Student: The target is a bacterial NodB homology domain-containing protein.

Target sequence: MYDTYGCIIRGDTTQRQLALVFTADEYGAGAPFILDALNDDQIKGSFFLTGNYLRDAGNAKAIKRMVADGHYLGPHSDRHLLYCDWENRDSLLVSREVFDADLRANYTEMAKWGIDRSEALFFMPPYEWYNRRIVEWTEEQGGQLVNFTPGLRTAADYTYPEMGDRYMDSGKLYEQLLAYEAQHPSGLNGFIVLIHLGTDPRRMDKFYHRLPELIETLTLKGYVFKRIDKLFQ

Starting binder sequence: LTPEQQALLDILNRKLNTNLDYVKEIYPDDPDAIEDMKRFIELGKNPDTSEAYPKILALAEKHKGNVYFIQALAHYKHLMLR

Predicted starting complex, target first:
């Protein structure tokens, strides 16, 4: 399933399979917990990592585990650049040359960890914000832009209580996910579910702490968890 | 300042300090860009947007060929001028 810009947002709605995707730039403290939860249930995930994350020596142990455990690793922009203006999505904030150099730098960092670009053609855009030009520029390099599937609020797991009305606690995020699954005929079939690998320390209520419960519940409902590159067979 | 306003200022300040690190790394031989990003950071701390925004616009125009100033302006507008 494609959005109006040509980005992939969902797999086959007739199959009970979904992808858990994890993004990281500045924060990554959830990685040990997330990797344990995935490993305990023999599930493969997908990690979209900026060059900032990949260059940080404090993340080396986690990155080695992601590779060794057979998860998908893909780019999230080297410097986590905002591609489109927030108020006018058609207005690009990067030239083609800046876009190309930044994406190339992200793949260069991935190659240092043994991930060849040919293994990592699915690209999750920084800020999950893009337009048709960004999709086209990605495809012209042999890549494919992907984003989380609309309908869930798990992407709000970066919020913390000091943000006031914008804050969403993990109980609400989880309840909303289960309600969506129950209320829609195709449930979570083909979903791309985004969870942040780490968040501001002021969020004590980490959504990824719910991951063992989420995996168990969805497994009992007949869902299979796929790497992003396996979801679109 | 309300807690919500302080949270927005904190988010902006972290993004701008990250941009300063990028300017120093990518443009080490452009002292005007480095100093003007530091000035952008100080202006971004001012909750009085009617005072700060015109000066921020001037910095972004001066450096309109520098992607990190374009990024900084976009984040400021989104976080502070809603």

All structures and binding effects here are computed, not measured.

The first mutant changes Leu8 to Asp in the binder's first helix, where the leucine only grazes the target's Arg166. What happens?

Tutor: Predicted affinity increases. Asp8 forms a salt bridge with Arg166, and a carboxylate probably suits that positive charge better than a hydrocarbon side chain does. This mutant becomes the working design.

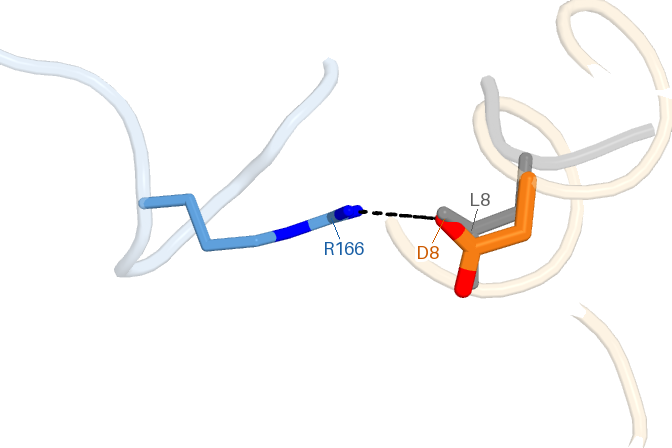
Leu8 to Asp beside target Arg166, with the old side chain gray, the new one orange and target residues blue. Throughout, dashed lines are the polar contacts of just the one model drawn; the description keeps to bonds found in a majority of the models.

Student: In the same helix, Lys15 hydrogen-bonds to the target's Tyr127. What about Lys15 to Met?

Tutor: Predicted affinity holds steady, so Lys15 stays. Methionine loses the hydrogen bond and only brushes Tyr127, which suggests that the bond contributes little.

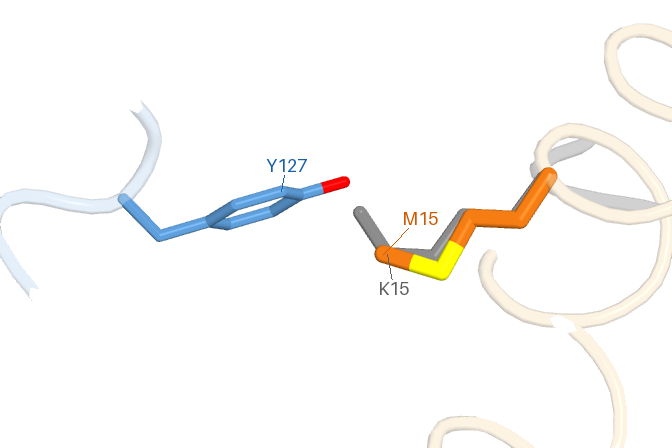
Lys15 to Met beside target Tyr127.

Student: Ile70, in the binder's fourth helix, rests against the target's Leu93. How does Ile70 to Val fare?

Tutor: It ties with the working design in silico and is not kept. Valine still reaches Leu93, so isoleucine's extra carbon seems dispensable.

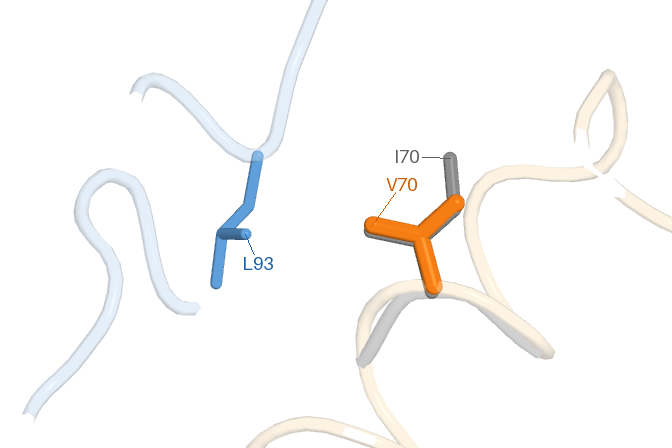
Ile70 to Val beside target Leu93.

Student: Back in the first helix, Arg14 makes salt bridges with the target's Glu26 and Asp200 and a hydrogen bond to its Tyr27. What does Arg14 to Gln do?

Tutor: Predicted binding is much the same, and Arg14 remains. Glutamine gives up the salt bridges but hydrogen-bonds to Glu26 and Tyr27, which may make up for the missing charge.

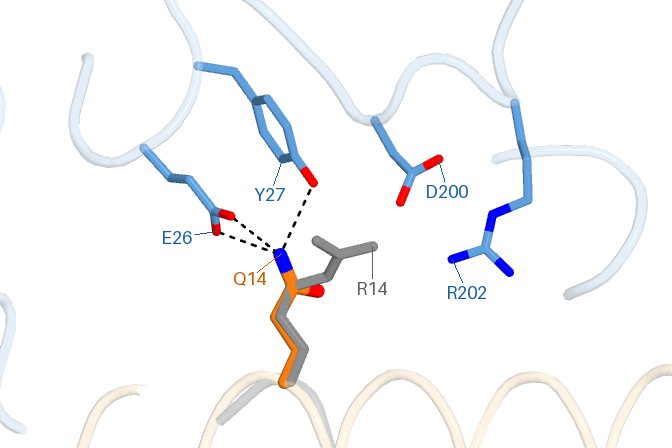
Arg14 to Gln among target Glu26, Tyr27, Asp200 and Arg202.

Student: Ile26, further along that helix, has only glancing contact with the target's Arg79. What about Ile26 to Asp?

Tutor: This mutant outperforms the working design in silico and replaces it, so Asp8 and Asp26 both carry forward. Asp26 forms a salt bridge with Arg79, and the likely benefit is a polar partner for that arginine. Contacts also appear further away and may contribute: binder Glu4 makes a backbone-to-backbone hydrogen bond with target Glu162 and lies against Met163, while binder Ala7 meets target Tyr160.

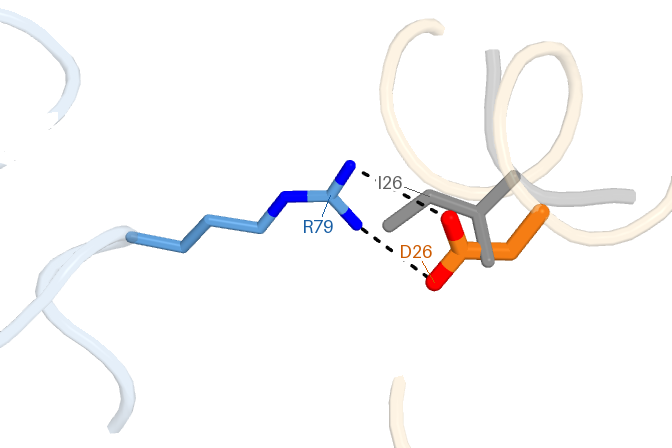
Ile26 to Asp beside target Arg79.

Student: Near the binder's N-terminus, Pro3 just skims the target's Glu162. Does Pro3 to Thr matter?

Tutor: Hardly, in silico, so Pro3 stays. Threonine sits more fully against Glu162, but hydrogen bonds disappear between binder Glu4 and that residue's backbone, and between binder His78 and target Glu87. The gain and losses may cancel.

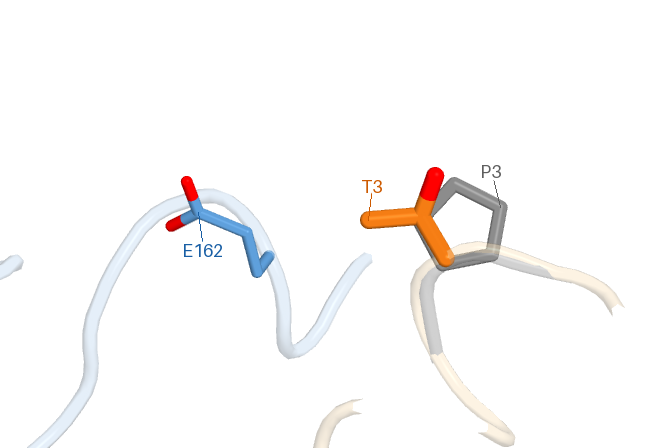
Pro3 to Thr beside target Glu162.

Student: Arg82, in the binder's C-terminal loop, lies near the target's Arg166, another positive charge. What comes of Arg82 to Lys?

Tutor: Predicted affinity is essentially unchanged, and the mutation is set aside. Lysine is also positive and stays near Arg166, so any repulsion presumably persists.

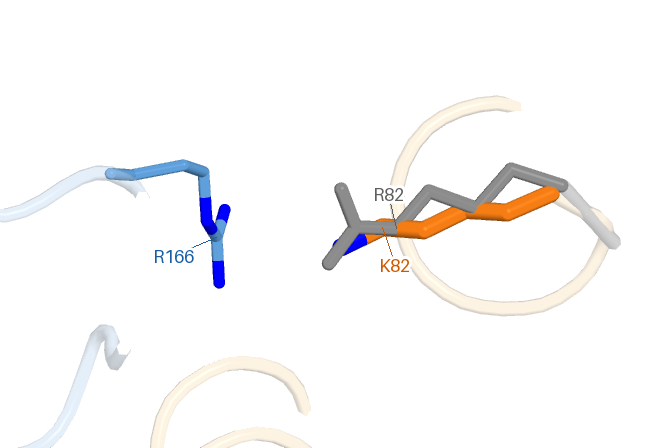
Arg82 to Lys beside target Arg166.

Student: The working design's Asp26 has its salt bridge with the target's Arg79. What happens with Asp26 to Ser?

Tutor: The two perform alike in silico, and Asp26 is retained. Serine hydrogen-bonds to Arg79, while binder His78 loses its bond to target Glu87. The advantage over isoleucine therefore seems to need a polar group here, but not necessarily a negative charge.

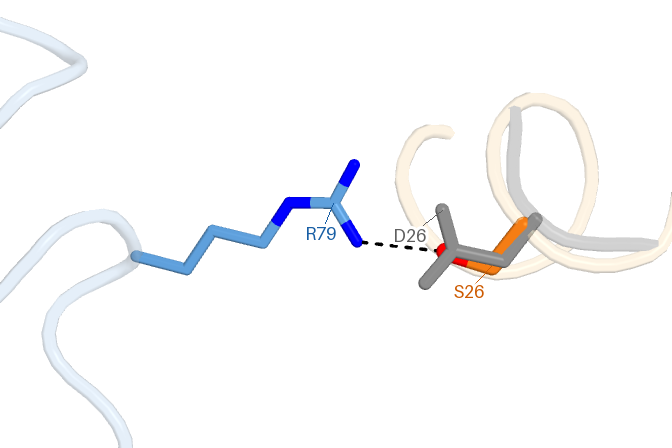
Asp26 to Ser beside target Arg79.

Student: Returning to the binder's Pro3 and its faint contact with target Glu162, how about Pro3 to Val?

Tutor: Predicted affinity stays level, and proline keeps its place. Like threonine, valine makes fuller contact with Glu162 while binder Glu4 loses its backbone hydrogen bond there, perhaps another even trade.

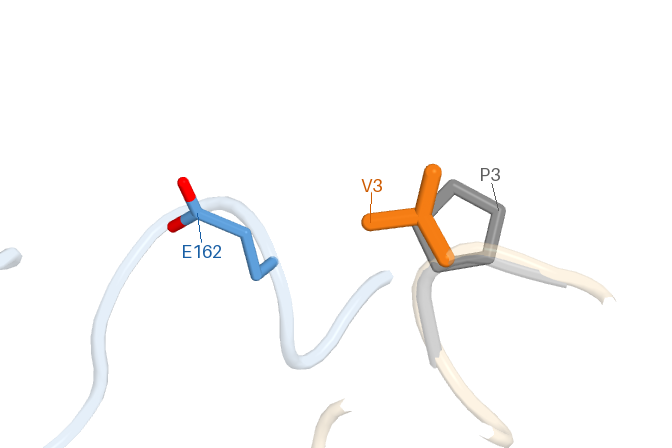
Pro3 to Val beside target Glu162.

Student: Glu25, in the binder's first helix, also forms a salt bridge with the target's Arg79. What does Glu25 to Asp do?

Tutor: It matches the working design in silico without replacing it. The shorter acid still pairs with Arg79. The hydrogen bond from binder His78 to target Glu87 drops out, apparently at little cost.

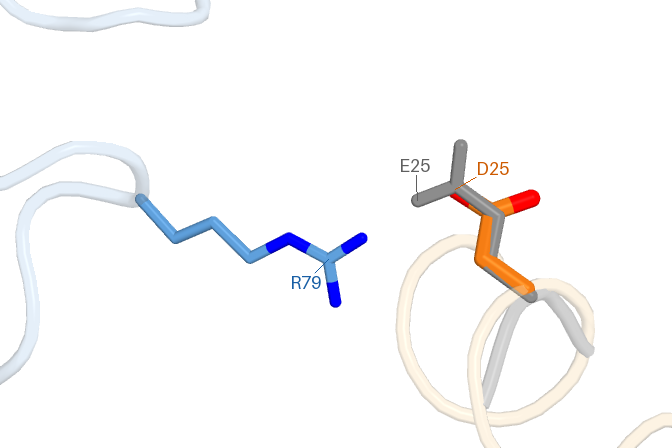
Glu25 to Asp beside target Arg79.

Student: In the fourth helix, Gln71 lies against the target's Leu81 and Leu82 and hydrogen-bonds to the Leu82 backbone. And Gln71 to Asn?

Tutor: There is no clear change in predicted affinity, so Gln71 stays. Asparagine preserves those contacts. Binder Val67 also gains contact with target Leu81 and Val94, and binder Arg82 is no longer close to target Arg166. The contacts don't explain why these shifts bring no benefit.

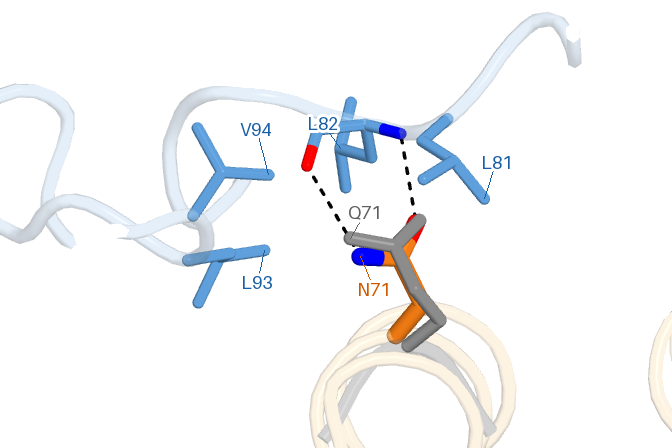
Gln71 to Asn among target Leu81, Leu82, Leu93 and Val94.

Student: Glu25 to Lys reverses the charge of a binder residue salt-bridged to target Arg79. What follows?

Tutor: Predicted affinity scarcely moves, and Glu25 remains. Lysine loses the salt bridge and only grazes Arg79. That bridge seems optional, possibly because the binder's neighbouring Asp26 can partner the arginine.

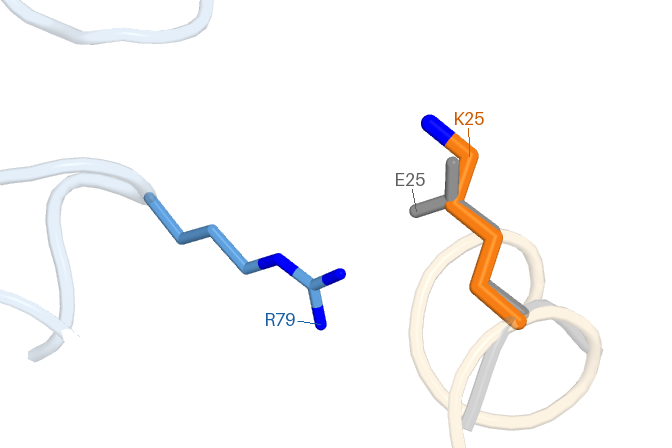
Glu25 to Lys beside target Arg79.

Student: Ile70 to Val comes up again, now with Asp26 in the binder and the isoleucine still against target Leu93. How does it compare?

Tutor: It is again neutral in silico and is not adopted. Valine keeps the Leu93 contact, so either branched hydrophobic residue appears adequate.

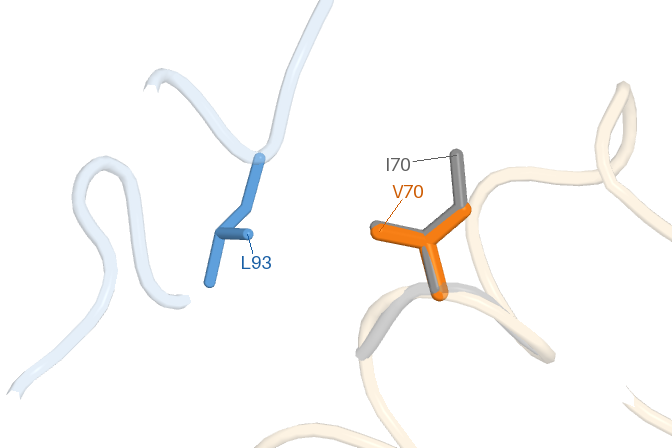
Ile70 to Val beside target Leu93.

Student: Tyr68, also in the fourth helix, hydrogen-bonds to the target's Arg79. What about Tyr68 to Trp?

Tutor: The mutant draws level in silico, leaving Tyr68 in place. Tryptophan trades the hydrogen bond for packing against target Arg79 and Leu81, while binder Gln71 loses contact with Leu81. The larger ring may simply redistribute contact.

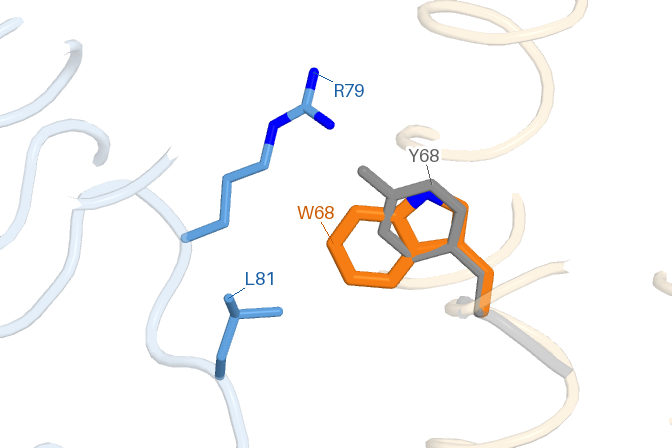
Tyr68 to Trp beside target Arg79 and Leu81.

Student: Along the same helix, His75 nestles against the target's Leu82 and Tyr127. How does His75 to Phe do?

Tutor: Predicted affinity is similar, so His75 stays. Phenylalanine touches the same residues, suggesting that either ring fits. Binder Lys15 loses its hydrogen bond to Tyr127, which again looks expendable.

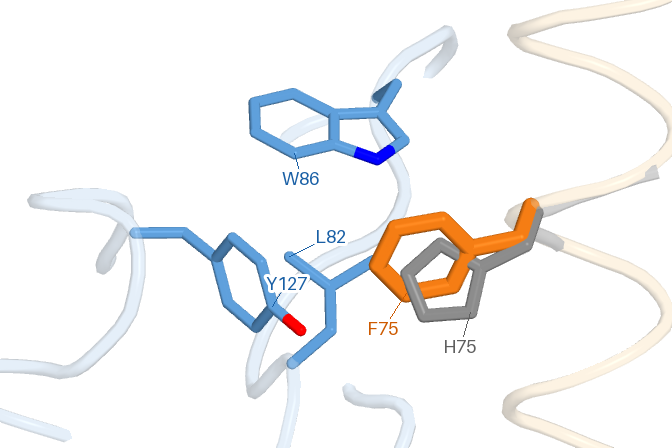
His75 to Phe among target Leu82, Trp86 and Tyr127.

Student: Gln71 to Val replaces the binder side chain that touches target Leu81 and Leu82 and bonds to the Leu82 backbone. What is the result?

Tutor: It neither outperforms nor underperforms in silico, and Gln71 is retained. Valine loses those contacts but meets target Leu93, and binder Val67 reaches target Val94. The new hydrophobic contact may compensate.

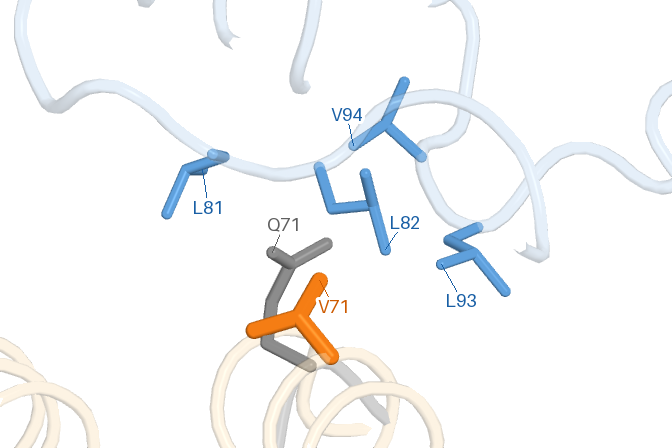
Gln71 to Val among target Leu81, Leu82, Leu93 and Val94.

Student: In the first helix, Ala7 sits against the target's Tyr160 and Glu162. What happens with Ala7 to Val?

Tutor: Predicted affinity is about equal, so alanine stays. Valine keeps both partners, while binder Glu4 gains contact with target Gly164 but loses its backbone bond to Glu162 and its salt bridge with Arg166. The extra bulk seems to shift nearby contacts for no net gain.

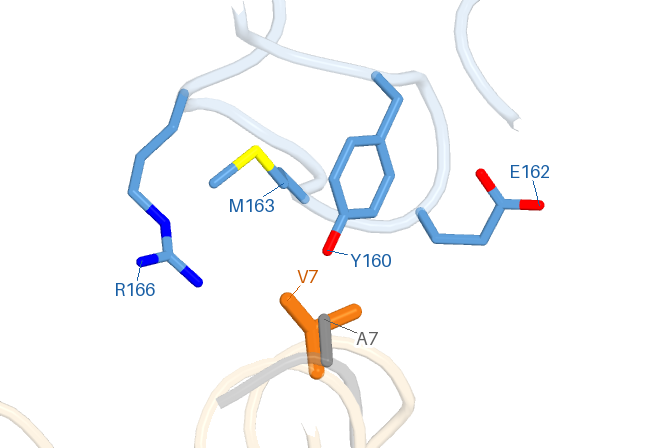
Ala7 to Val among target Tyr160, Glu162, Met163 and Arg166.

Student: And Pro3 to His, where the binder's proline lightly brushes target Glu162?

Tutor: It makes no appreciable difference in silico and is not kept. Histidine's contact with Glu162 is just as marginal, so this position probably contributes little.

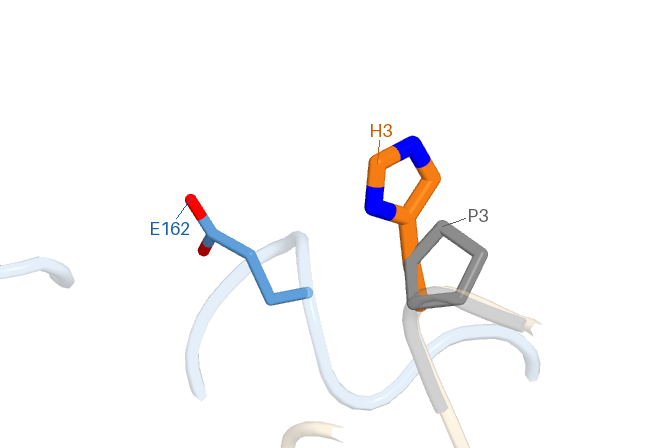
Pro3 to His beside target Glu162.

Student: Which design comes out best overall?

Tutor: The working design carrying Leu8 to Asp and Ile26 to Asp. It far outperforms the starting binder in silico, and its interface is predicted with confidence.

Final sequence: LTPEQQADLDILNRKLNTNLDYVKEDYPDDPDAIEDMKRFIELGKNPDTSEAYPKILALAEKHKGNVYFIQALAHYKHLMLR

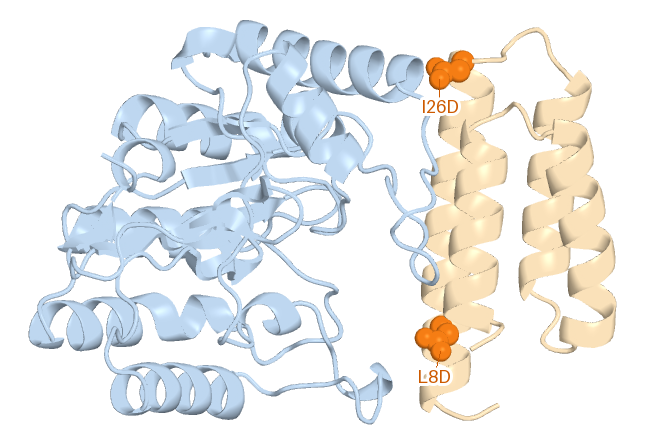
The final complex, with the target pale blue, the binder pale orange and the Asp8 and Asp26 side chains as orange spheres.

Student: So what does this target want from a binder?

Tutor: The predictions chiefly favor polar partners for its loop arginines: Asp at binder position 8, facing Arg166, and Asp or Ser at 26, facing Arg79. The rest of the first helix's modelled interface is largely polar too, with Glu4 meeting target Arg166, Asp10 meeting Arg202, Arg or Gln at 14 meeting Glu26 and Tyr27, and Tyr22 meeting Asn52 and Arg79.

The fourth helix covers a more hydrophobic patch around the target's Leu81, Leu82 and Leu93. There the predictions accept Tyr or Trp at binder position 68, Ile or Val at 70, Gln, Asn or Val at 71, and His or Phe at 75, each tried singly. Binder Val67 and His78 touch target Val98 and Trp86, but like positions 4, 10 and 22, they are never varied, so their importance is untested.

Extra bulk at 7 or 68 brings no predicted gain, and positions 3, 15 and 25 look tolerant. What the predictions disfavor is leaving a hydrophobic side chain, such as Leu8 or Ile26, at the edge of a target arginine that a polar group could engage.